Designing a minibinder for a di-heme cytochrome c

How does a small helical protein grip a surface that is partly greasy and partly polar? This site, on a class IC di-heme cytochrome c from Betaproteobacteria, places methionine, phenylalanine and leucine beside a serine-rich loop, with charged residues nearby. A binder has to cover the hydrocarbon while compensating any polar groups it takes away from water.

The target sequence is: MIRRFVVAAAALFAVAAQAVEDQALMQRGEEQVMGKCFLCHGATGDSSSPLYPKLAGQNEAYLLKQLRNFKSGERESSDMRKIVADMDDNDMRAAAHYFSHQEPSRGKSAYGEMRAIGEQIYKQGNAAKGLTPCRECHGETGTGSDVLPRIAGQHTLYIETQLTLFEERKRTNDNALMQDIAKRLTTDEIRAVAEFLRAL

The starting minibinder, 77 residues long, is: MKLEEFVDELIEVLDERGKEEAKEYVEDNYDEVFKDENSPDLEVLEGFVDDLGDYLEFGGTPENAKEKALEFLKEFV

Structure prediction before any mutation:
């Protein structure tokens, strides 16, 4: 009887300790965001500016990888390099944890030919071009997983810019996977996919 | 007008009168402050107004909002 209570008590302490650690990481992340991220990405990662990505609901491992890659220079951005320069790894982990737990949003886009073309590309790719459907990596609803980003609901200008940077080899932190995809898309197809993704 | 004066008034308008009044302030004063071809577009600035307004609603301070906006925008004037 005493042994069963000790085992049960130890399990309850372990769960409580994990909950306290998660709350501390979330609070540290909020402090980072409210101190240095909010202007470009919004206080909850729901950026209103078309130049800066929404981060709300983004995959935590992806966010942490990007912060580390900005700091190391594996991903180029003068703006983000300034932000991460004073962040240690625990600060980056906390910010990634905070944003990944925020509620994602959808953009608005009238349905039409552009979105229909984008949907076709996303769901079916283009076999004649050797273009794999985007959903095979990014998921049926664009939520990604692990180090593969959520792209659902993202600003069109951000999607267009990143695909162009991958194609031009100005963004290279993708193990060549997105470069291979981006080079098979025309400018008009990139716009179409971005329009579909905004409303997804 | 100087950038610091623009940012100080923008945050004051935003905090006291809300996002729509702050966007009108930006529109009225944009050409006087941002004269370089590298300046952020008006649409980008109005996105910042929305995010700054949300920041203040979530308990952000006007002082930090002014500091960060000024620090970011200095490169464009």
């Amino acid at each position: 009887m005493i042994r069963r209570f000790v085992v049960a008590a130890a399990a309850l302490f372990a769960v409580a300790a994990q909950a306290v650690e998660d709350q501390a990481l979330m609070q540290r992340g909020e402090e980072q965001v409210m101190g240095k991220c909010f202007l470009c990405h919004g206080a909850t990662g729901d950026s209103s500016s078309p130049l800066y990505p929404k981060l709300a609901g983004q995959n935590e491992a992806y966010l942490l990888k990007q912060l580390r890659n900005f700091k190391s220079g594996e991903r180029e951005s003068s703006d983000m390099r300034k932000i991460v320069a004073d962040m240690d790894d625990n600060d980056m982990r906390a910010a990634a944890h905070y944003f990944s737990h925020q509620e994602p949003s959808r953009g608005k886009s009238a349905y039409g030919e552009m979105r229909a073309i984008g949907e076709q590309i996303y769901k079916q790719g283009n076999a004649a071009k050797g273009l794999t459907p985007c959903r095979e990596c990014h998921g049926e609803t664009g939520t990604g997983s692990d180090v593969l980003p959520r792209i659902a609901g993202q600003h069109t200008l951000y999607i267009e810019t990143q695909l162009t940077l991958f194609e031009e080899r100005k963004r290279t932190n993708d193990n060549a996977l997105m470069q291979d995809i981006a080079k098979r898309l025309t400018t008009d197809e990139i716009r179409a996919v971005a329009e579909f993704l905004r409303a997804l | 007008m100087k950038l610091e004066e623009f940012v100080d008034e923008l945050i004051e308008v935003l905090d006291e009168r809300g996002k729509e009044e702050a966007k009108e302030y930006v529109e009225d004063n944009y050409d006087e402050v941002f004269k370089d071809e590298n300046s952020p577009d008006l649409e980008v600035l109005e996105g910042f107004v929305d995010d700054l307004g949300d920041y203040l609603e979530f308990g952000g301070t006007p002082e930090n909002a002014k500091e960060k906006a000024l620090e970011f925008l200095k490169e464009f004037v």

All structures and outcomes here are computed predictions, untested by experiment. The binder meets the target with its third and fourth helices. Each variant mutates the best binder so far, the incumbent, and is compared with it.

Binder F48, in helix 3, rests against target L39, S49 and Y52, while binder F72, in helix 4, covers target L39 and C40. Does changing F to W at position 48 and F to L at position 72 cost any binding? Yes, predicted binding falls sharply. No reliable bound structure emerges, and neither mutation can be blamed individually.

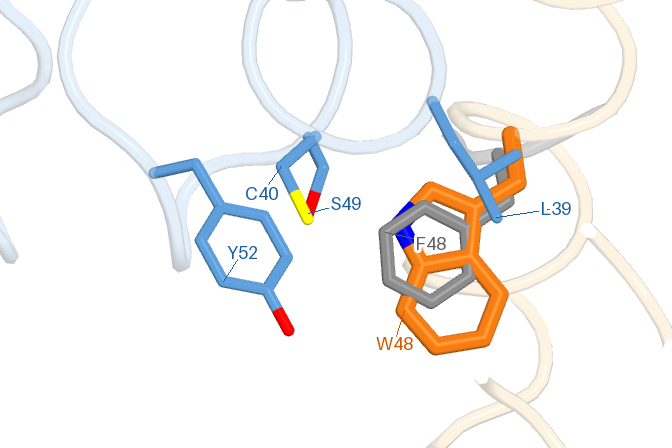
F to W at position 48 beside target L39, C40, S49 and Y52, with the old side chain gray, the new one orange and target residues blue. Dashes in these pictures mark polar contacts in a single prediction; the discussion ignores those that don't recur across predictions.

In helix 3, binder D51 touches target G42, S47 and S48, hydrogen bonding to the last, while binder D54 has no steady partner. Would D to N at position 51 with D to E at position 54 be preferred over the incumbent? Yes, it is predicted to bind far better, and both mutations carry forward. N51 hydrogen bonds to the backbone of target L39, C40 and S48, and E54 to target T44 and the backbone of target A43. An amide can donate hydrogen bonds where a carboxylate cannot, and glutamate reaches farther than aspartate, so either change could be responsible.

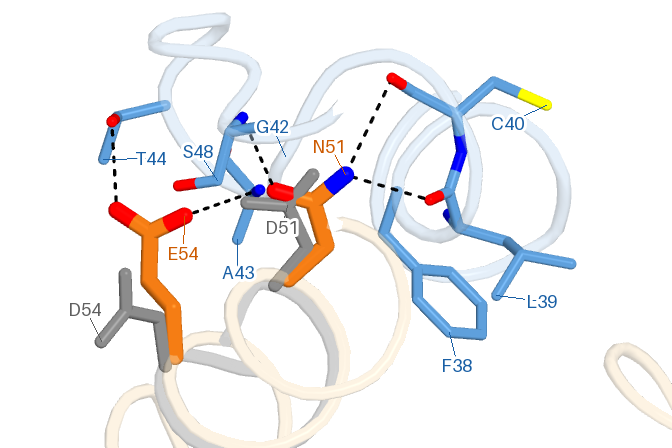
D to N at position 51 and D to E at position 54, near target L39, C40, A43, T44 and S48.

Next come F to M at position 48, whose ring now also touches target C40, and N to S at position 51, the backbone-bonding amide. Would skipping this variant mean missing a better binder? No, modelled binding declines steeply. M48 only grazes target L39, and S51 bonds to the backbone of target F38 and L39 instead of spanning to target S48. Thinner packing and shorter reach may both contribute.

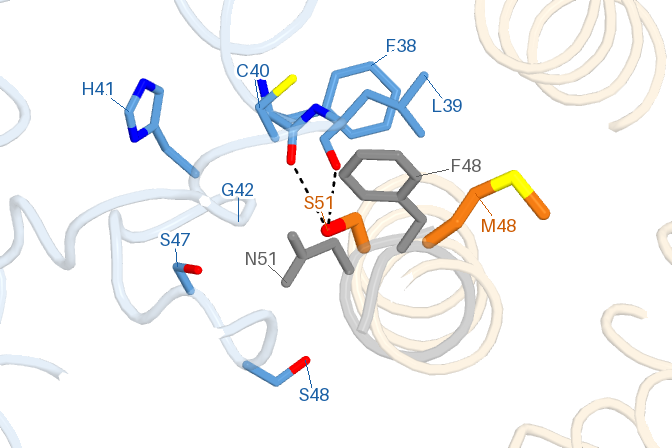
N to S at position 51 and F to M at position 48, near target F38, L39, C40 and S48.

Binder F72 now lies against target L39, C40 and D79. Is complex formation favoured or disfavoured by F to I at position 72? Strongly disfavoured, in the prediction, with no dependable placement of the binder. A short, branched side chain may be unable to span those target residues.

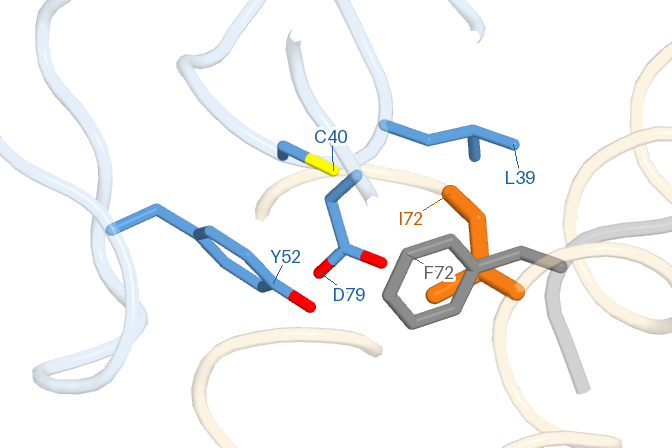
F to I at position 72, with target L39, C40, Y52 and D79.

Binder E75, in helix 4, forms a salt bridge with target K82 but sits near the like-charged target D79. Does E to L at position 75, with F to H at position 48 over target L39 and Y52, make the design bind less well? Yes, much less well, by prediction. H48 hydrogen bonds to the backbone of target L39 but leaves target S49, and L75 finds no steady partner. The more polar ring or the missing salt bridge could explain it.

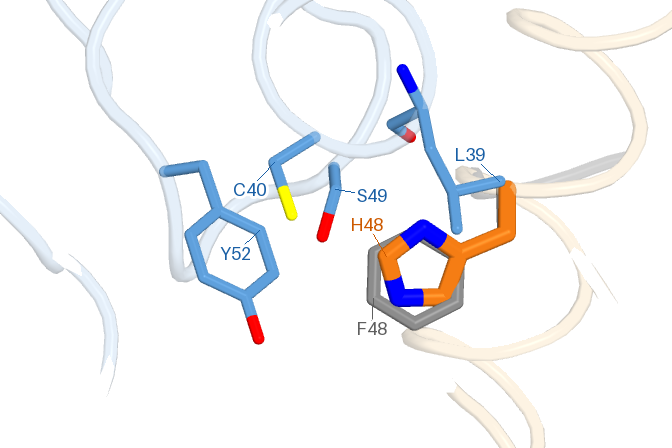
F to H at position 48, with target L39, C40, S49 and Y52.

Binder Y55, in helix 3, leans on target M34 and F38. Does Y to W at position 55 raise, lower or preserve binding? It greatly lowers predicted binding and leaves the complex uncertain. The larger ring system may not fit here.

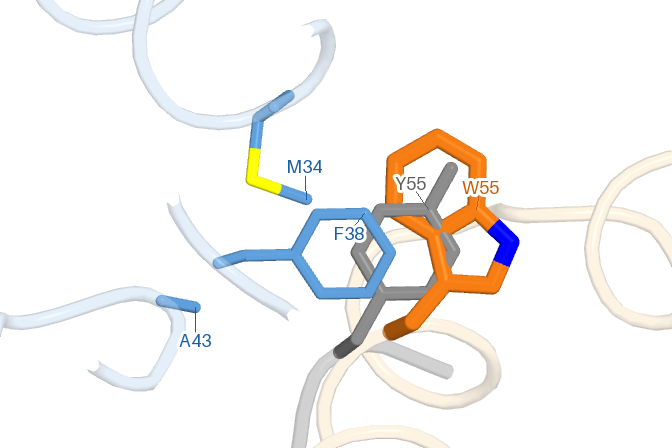
Y to W at position 55, with target M34, F38 and A43.

Is there a cost to F to K at position 72, replacing the ring against target L39, C40 and D79? No, predicted binding roughly holds, and the incumbent stays. K72 still touches target L39, hydrogen bonds to target Y52 and forms a salt bridge with target D79. Unlike isoleucine, lysine seems to offer both reach and polar contacts that compensate for the ring.

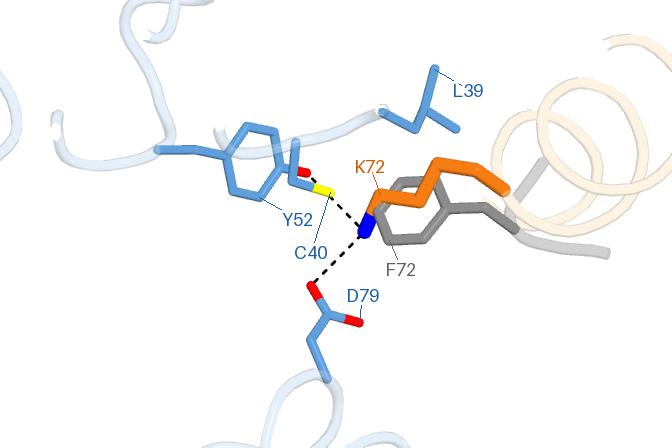
F to K at position 72, with target L39, C40, Y52 and D79.

Binder N64, in helix 4, hydrogen bonds to the backbone of target M34. Would N to I at position 64 be preferred? No, the incumbent is expected to bind better. I64 makes no lasting contact, and the lost hydrogen bond is the likely cost.

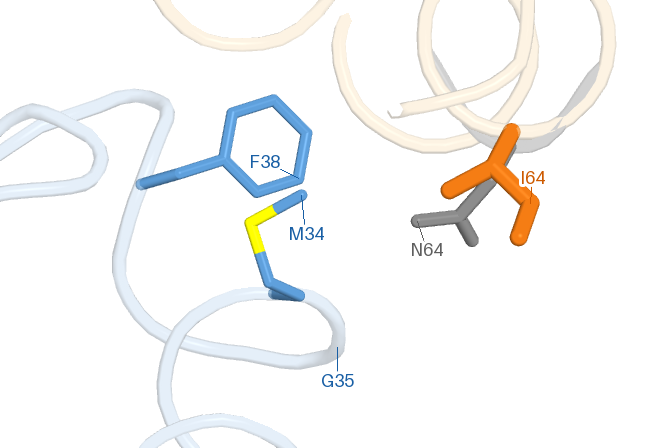
N to I at position 64, with target M34, G35 and F38.

Binder A69, also in helix 4, only brushes target L39. Would passing over A to L at position 69 mean missing a better binder? Yes, predicted binding improves, and this becomes the incumbent. L69 settles against target L39, while binder L52 gains contact with target F38. Leucine probably fills space that alanine leaves empty.

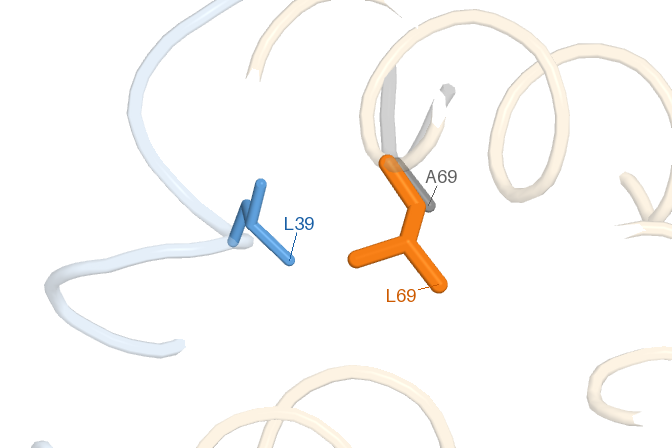
A to L at position 69, with target L39.

The next variant has F to Y at position 48, E to L at position 54 and E to R at position 75. The old residues respectively cover target L39 and C40, bond to target A43 and T44, and pair with target K82. Is the complex favoured? No, it is heavily disfavoured in the model. Y48 hydrogen bonds to target Y52 but leaves target C40 and S49, L54 packs without hydrogen bonding, and R75 pairs with target D79. The new polar contacts apparently cannot repay the losses.

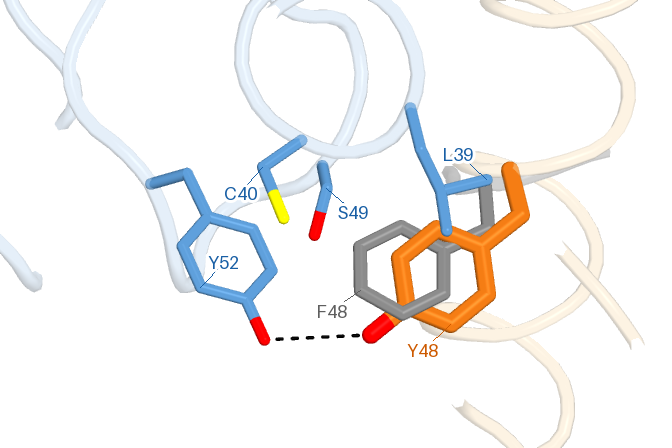
F to Y at position 48, with target L39, C40, S49 and Y52.

Along helix 3, binder V44 touches target P50 and L51, binder F48 covers target L39 and C40, and binder F58 meets target A43 and T44. Do V to I at position 44, F to Y at position 48 and F to K at position 58 weaken binding? Yes, the predicted loss is large. I44 keeps only target L51, and Y48 again leaves target C40 and S49, although K58 gains a salt bridge to target E30. The repeat makes tyrosine a suspect, without isolating it.

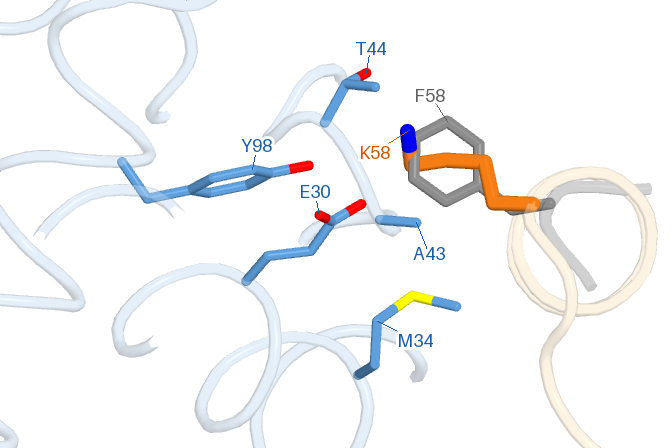
F to K at position 58, with target E30, M34, A43 and T44.

Binder G47, in helix 3, skims target S48 and S49, while binder K68, in helix 4, lies on target F38. What do G to F at position 47 and K to Y at position 68 do to binding? They lower it drastically in the prediction, leaving no trustworthy arrangement to inspect. Crowding by either new ring is plausible.

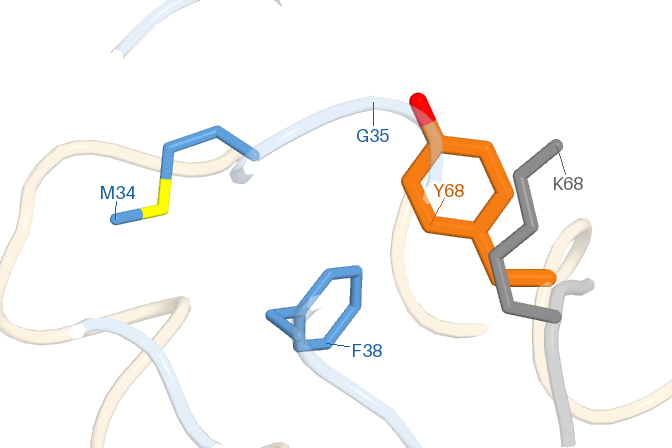
K to Y at position 68, with target M34, G35 and F38.

Binder D50, in helix 3, touches target S48, and binder G59, in a loop, scarcely reaches target M34. Do D to R at position 50 and G to L at position 59 cost anything? Yes, a great deal of predicted binding. R50 still touches target S48, L59 has no steady partner, and binder F72 loses target Y52 and D79. Contacts at the mutated positions do not explain the drop.

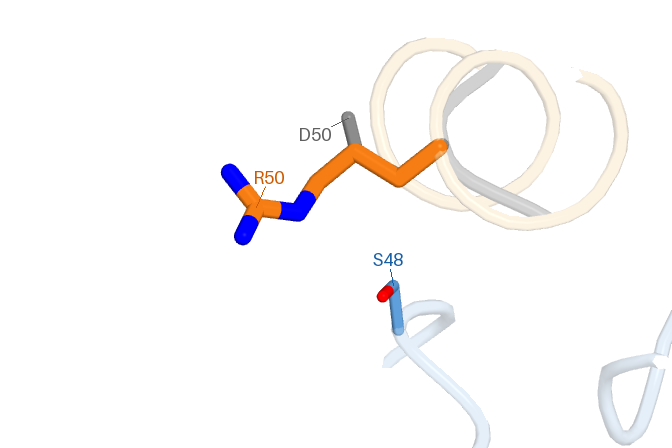
D to R at position 50, with target S48.

Binder N51 bonds to the target backbone, and binder E75 pairs with target K82. Would N to L at position 51 with E to W at position 75 be preferred? No, the incumbent is predicted to bind far better. The variant has no reliable bound structure, but neither replacement could reproduce those polar interactions, which may be why.

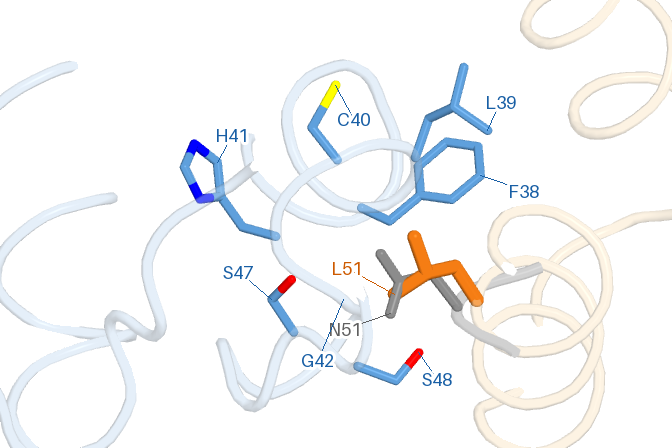
N to L at position 51, with target L39, C40, G42 and S48.

Would leaving out G to T at position 47, where glycine skims target S48 and S49, mean missing a better binder? No, computed binding drops sharply. T47 presses on target S49 and Y52, while binder V44 loses its backbone hydrogen bond to target S49 and its contact with target P50. Even a modest side chain seems to displace the helix from this loop.

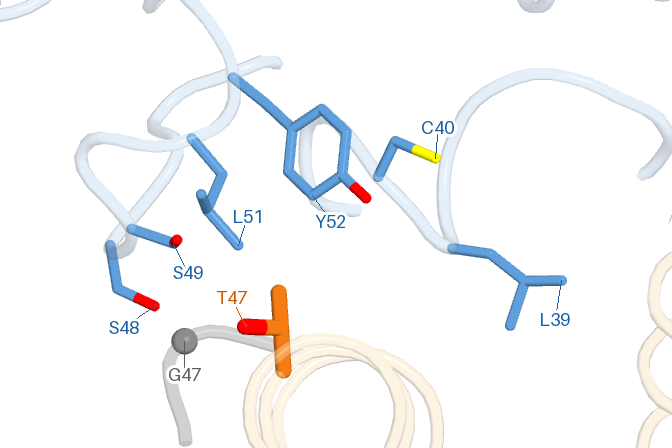
G to T at position 47, with target S48, S49, L51 and Y52.

Binder F58 touches target A43 and T44, binder F72 now covers target L39, C40, Y52 and D79, and binder F76, in helix 4, has no steady contact. Do F to L at position 58, F to K at position 72 and F to Y at position 76 favour the complex? Yes, it is favoured in the prediction, and all three carry forward. K72 again touches target L39 and bonds to target Y52 and D79, while L58 and Y76 make only glancing contacts. Binder E54 also gains packing against target T44. Lysine alone was neutral earlier, so no single mutation earns the credit.

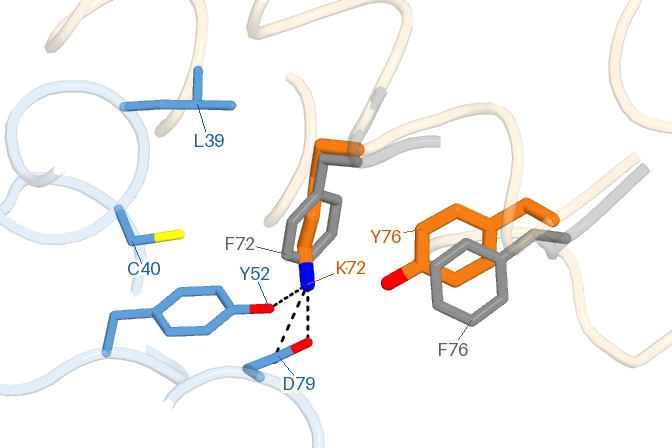
F to K at position 72 and F to Y at position 76, with target L39, C40, Y52 and D79.

Binder K68 rests on target F38. Does the variant with K to Q at position 68 bind less well? No, it is predicted to bind about as well, and the incumbent stays. Q68 keeps that contact, suggesting the charge is dispensable. New hydrogen bonds from binder Y55 and N64 to the target backbone bring no evident gain.

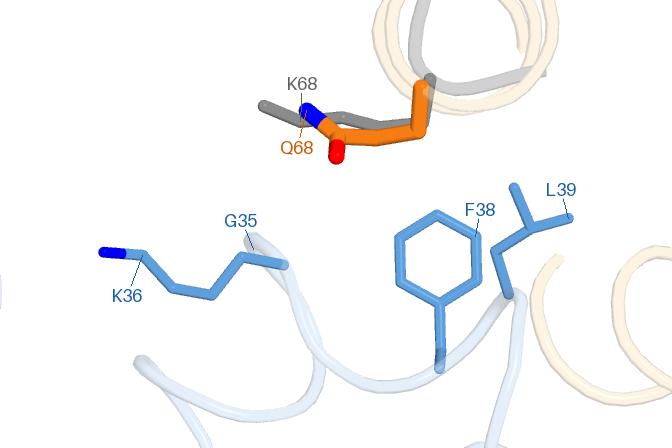
K to Q at position 68, with target G35, K36, F38 and L39.

The best design overall carries N51, E54, L58, L69, K72 and Y76. It has a confidently modelled interface and is predicted to bind far better than the start.

Its sequence is: MKLEEFVDELIEVLDERGKEEAKEYVEDNYDEVFKDENSPDLEVLEGFVDNLGEYLELGGTPENAKEKLLEKLKEYV

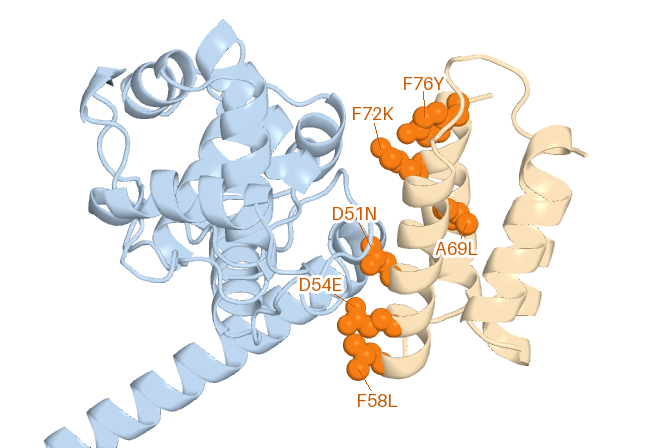
The final complex, with the target pale blue, the binder pale orange and side chains that differ from the start as orange spheres.

What does this target want? The predictions favour hydrophobic cover for target M34, F38 and L39, supplied by binder F48, L52, Y55, L69 and the side chain at position 68, either lysine or glutamine. Beside that, they favour hydrogen bonds to the target backbone from asparagines at binder positions 51 and 64 and glutamate at 54. Binder V44 and G47 suit the close approach to the target loop, and position 72 takes phenylalanine or lysine, both of which reach from target L39 to D79.

The predictions argue against threonine at binder position 47, tryptophan at 55 and isoleucine at 64 or 72. Every variant that replaces binder F48, N51 or E75 also fares far worse, though always with other mutations present, so these are best kept even while their separate contributions remain uncertain.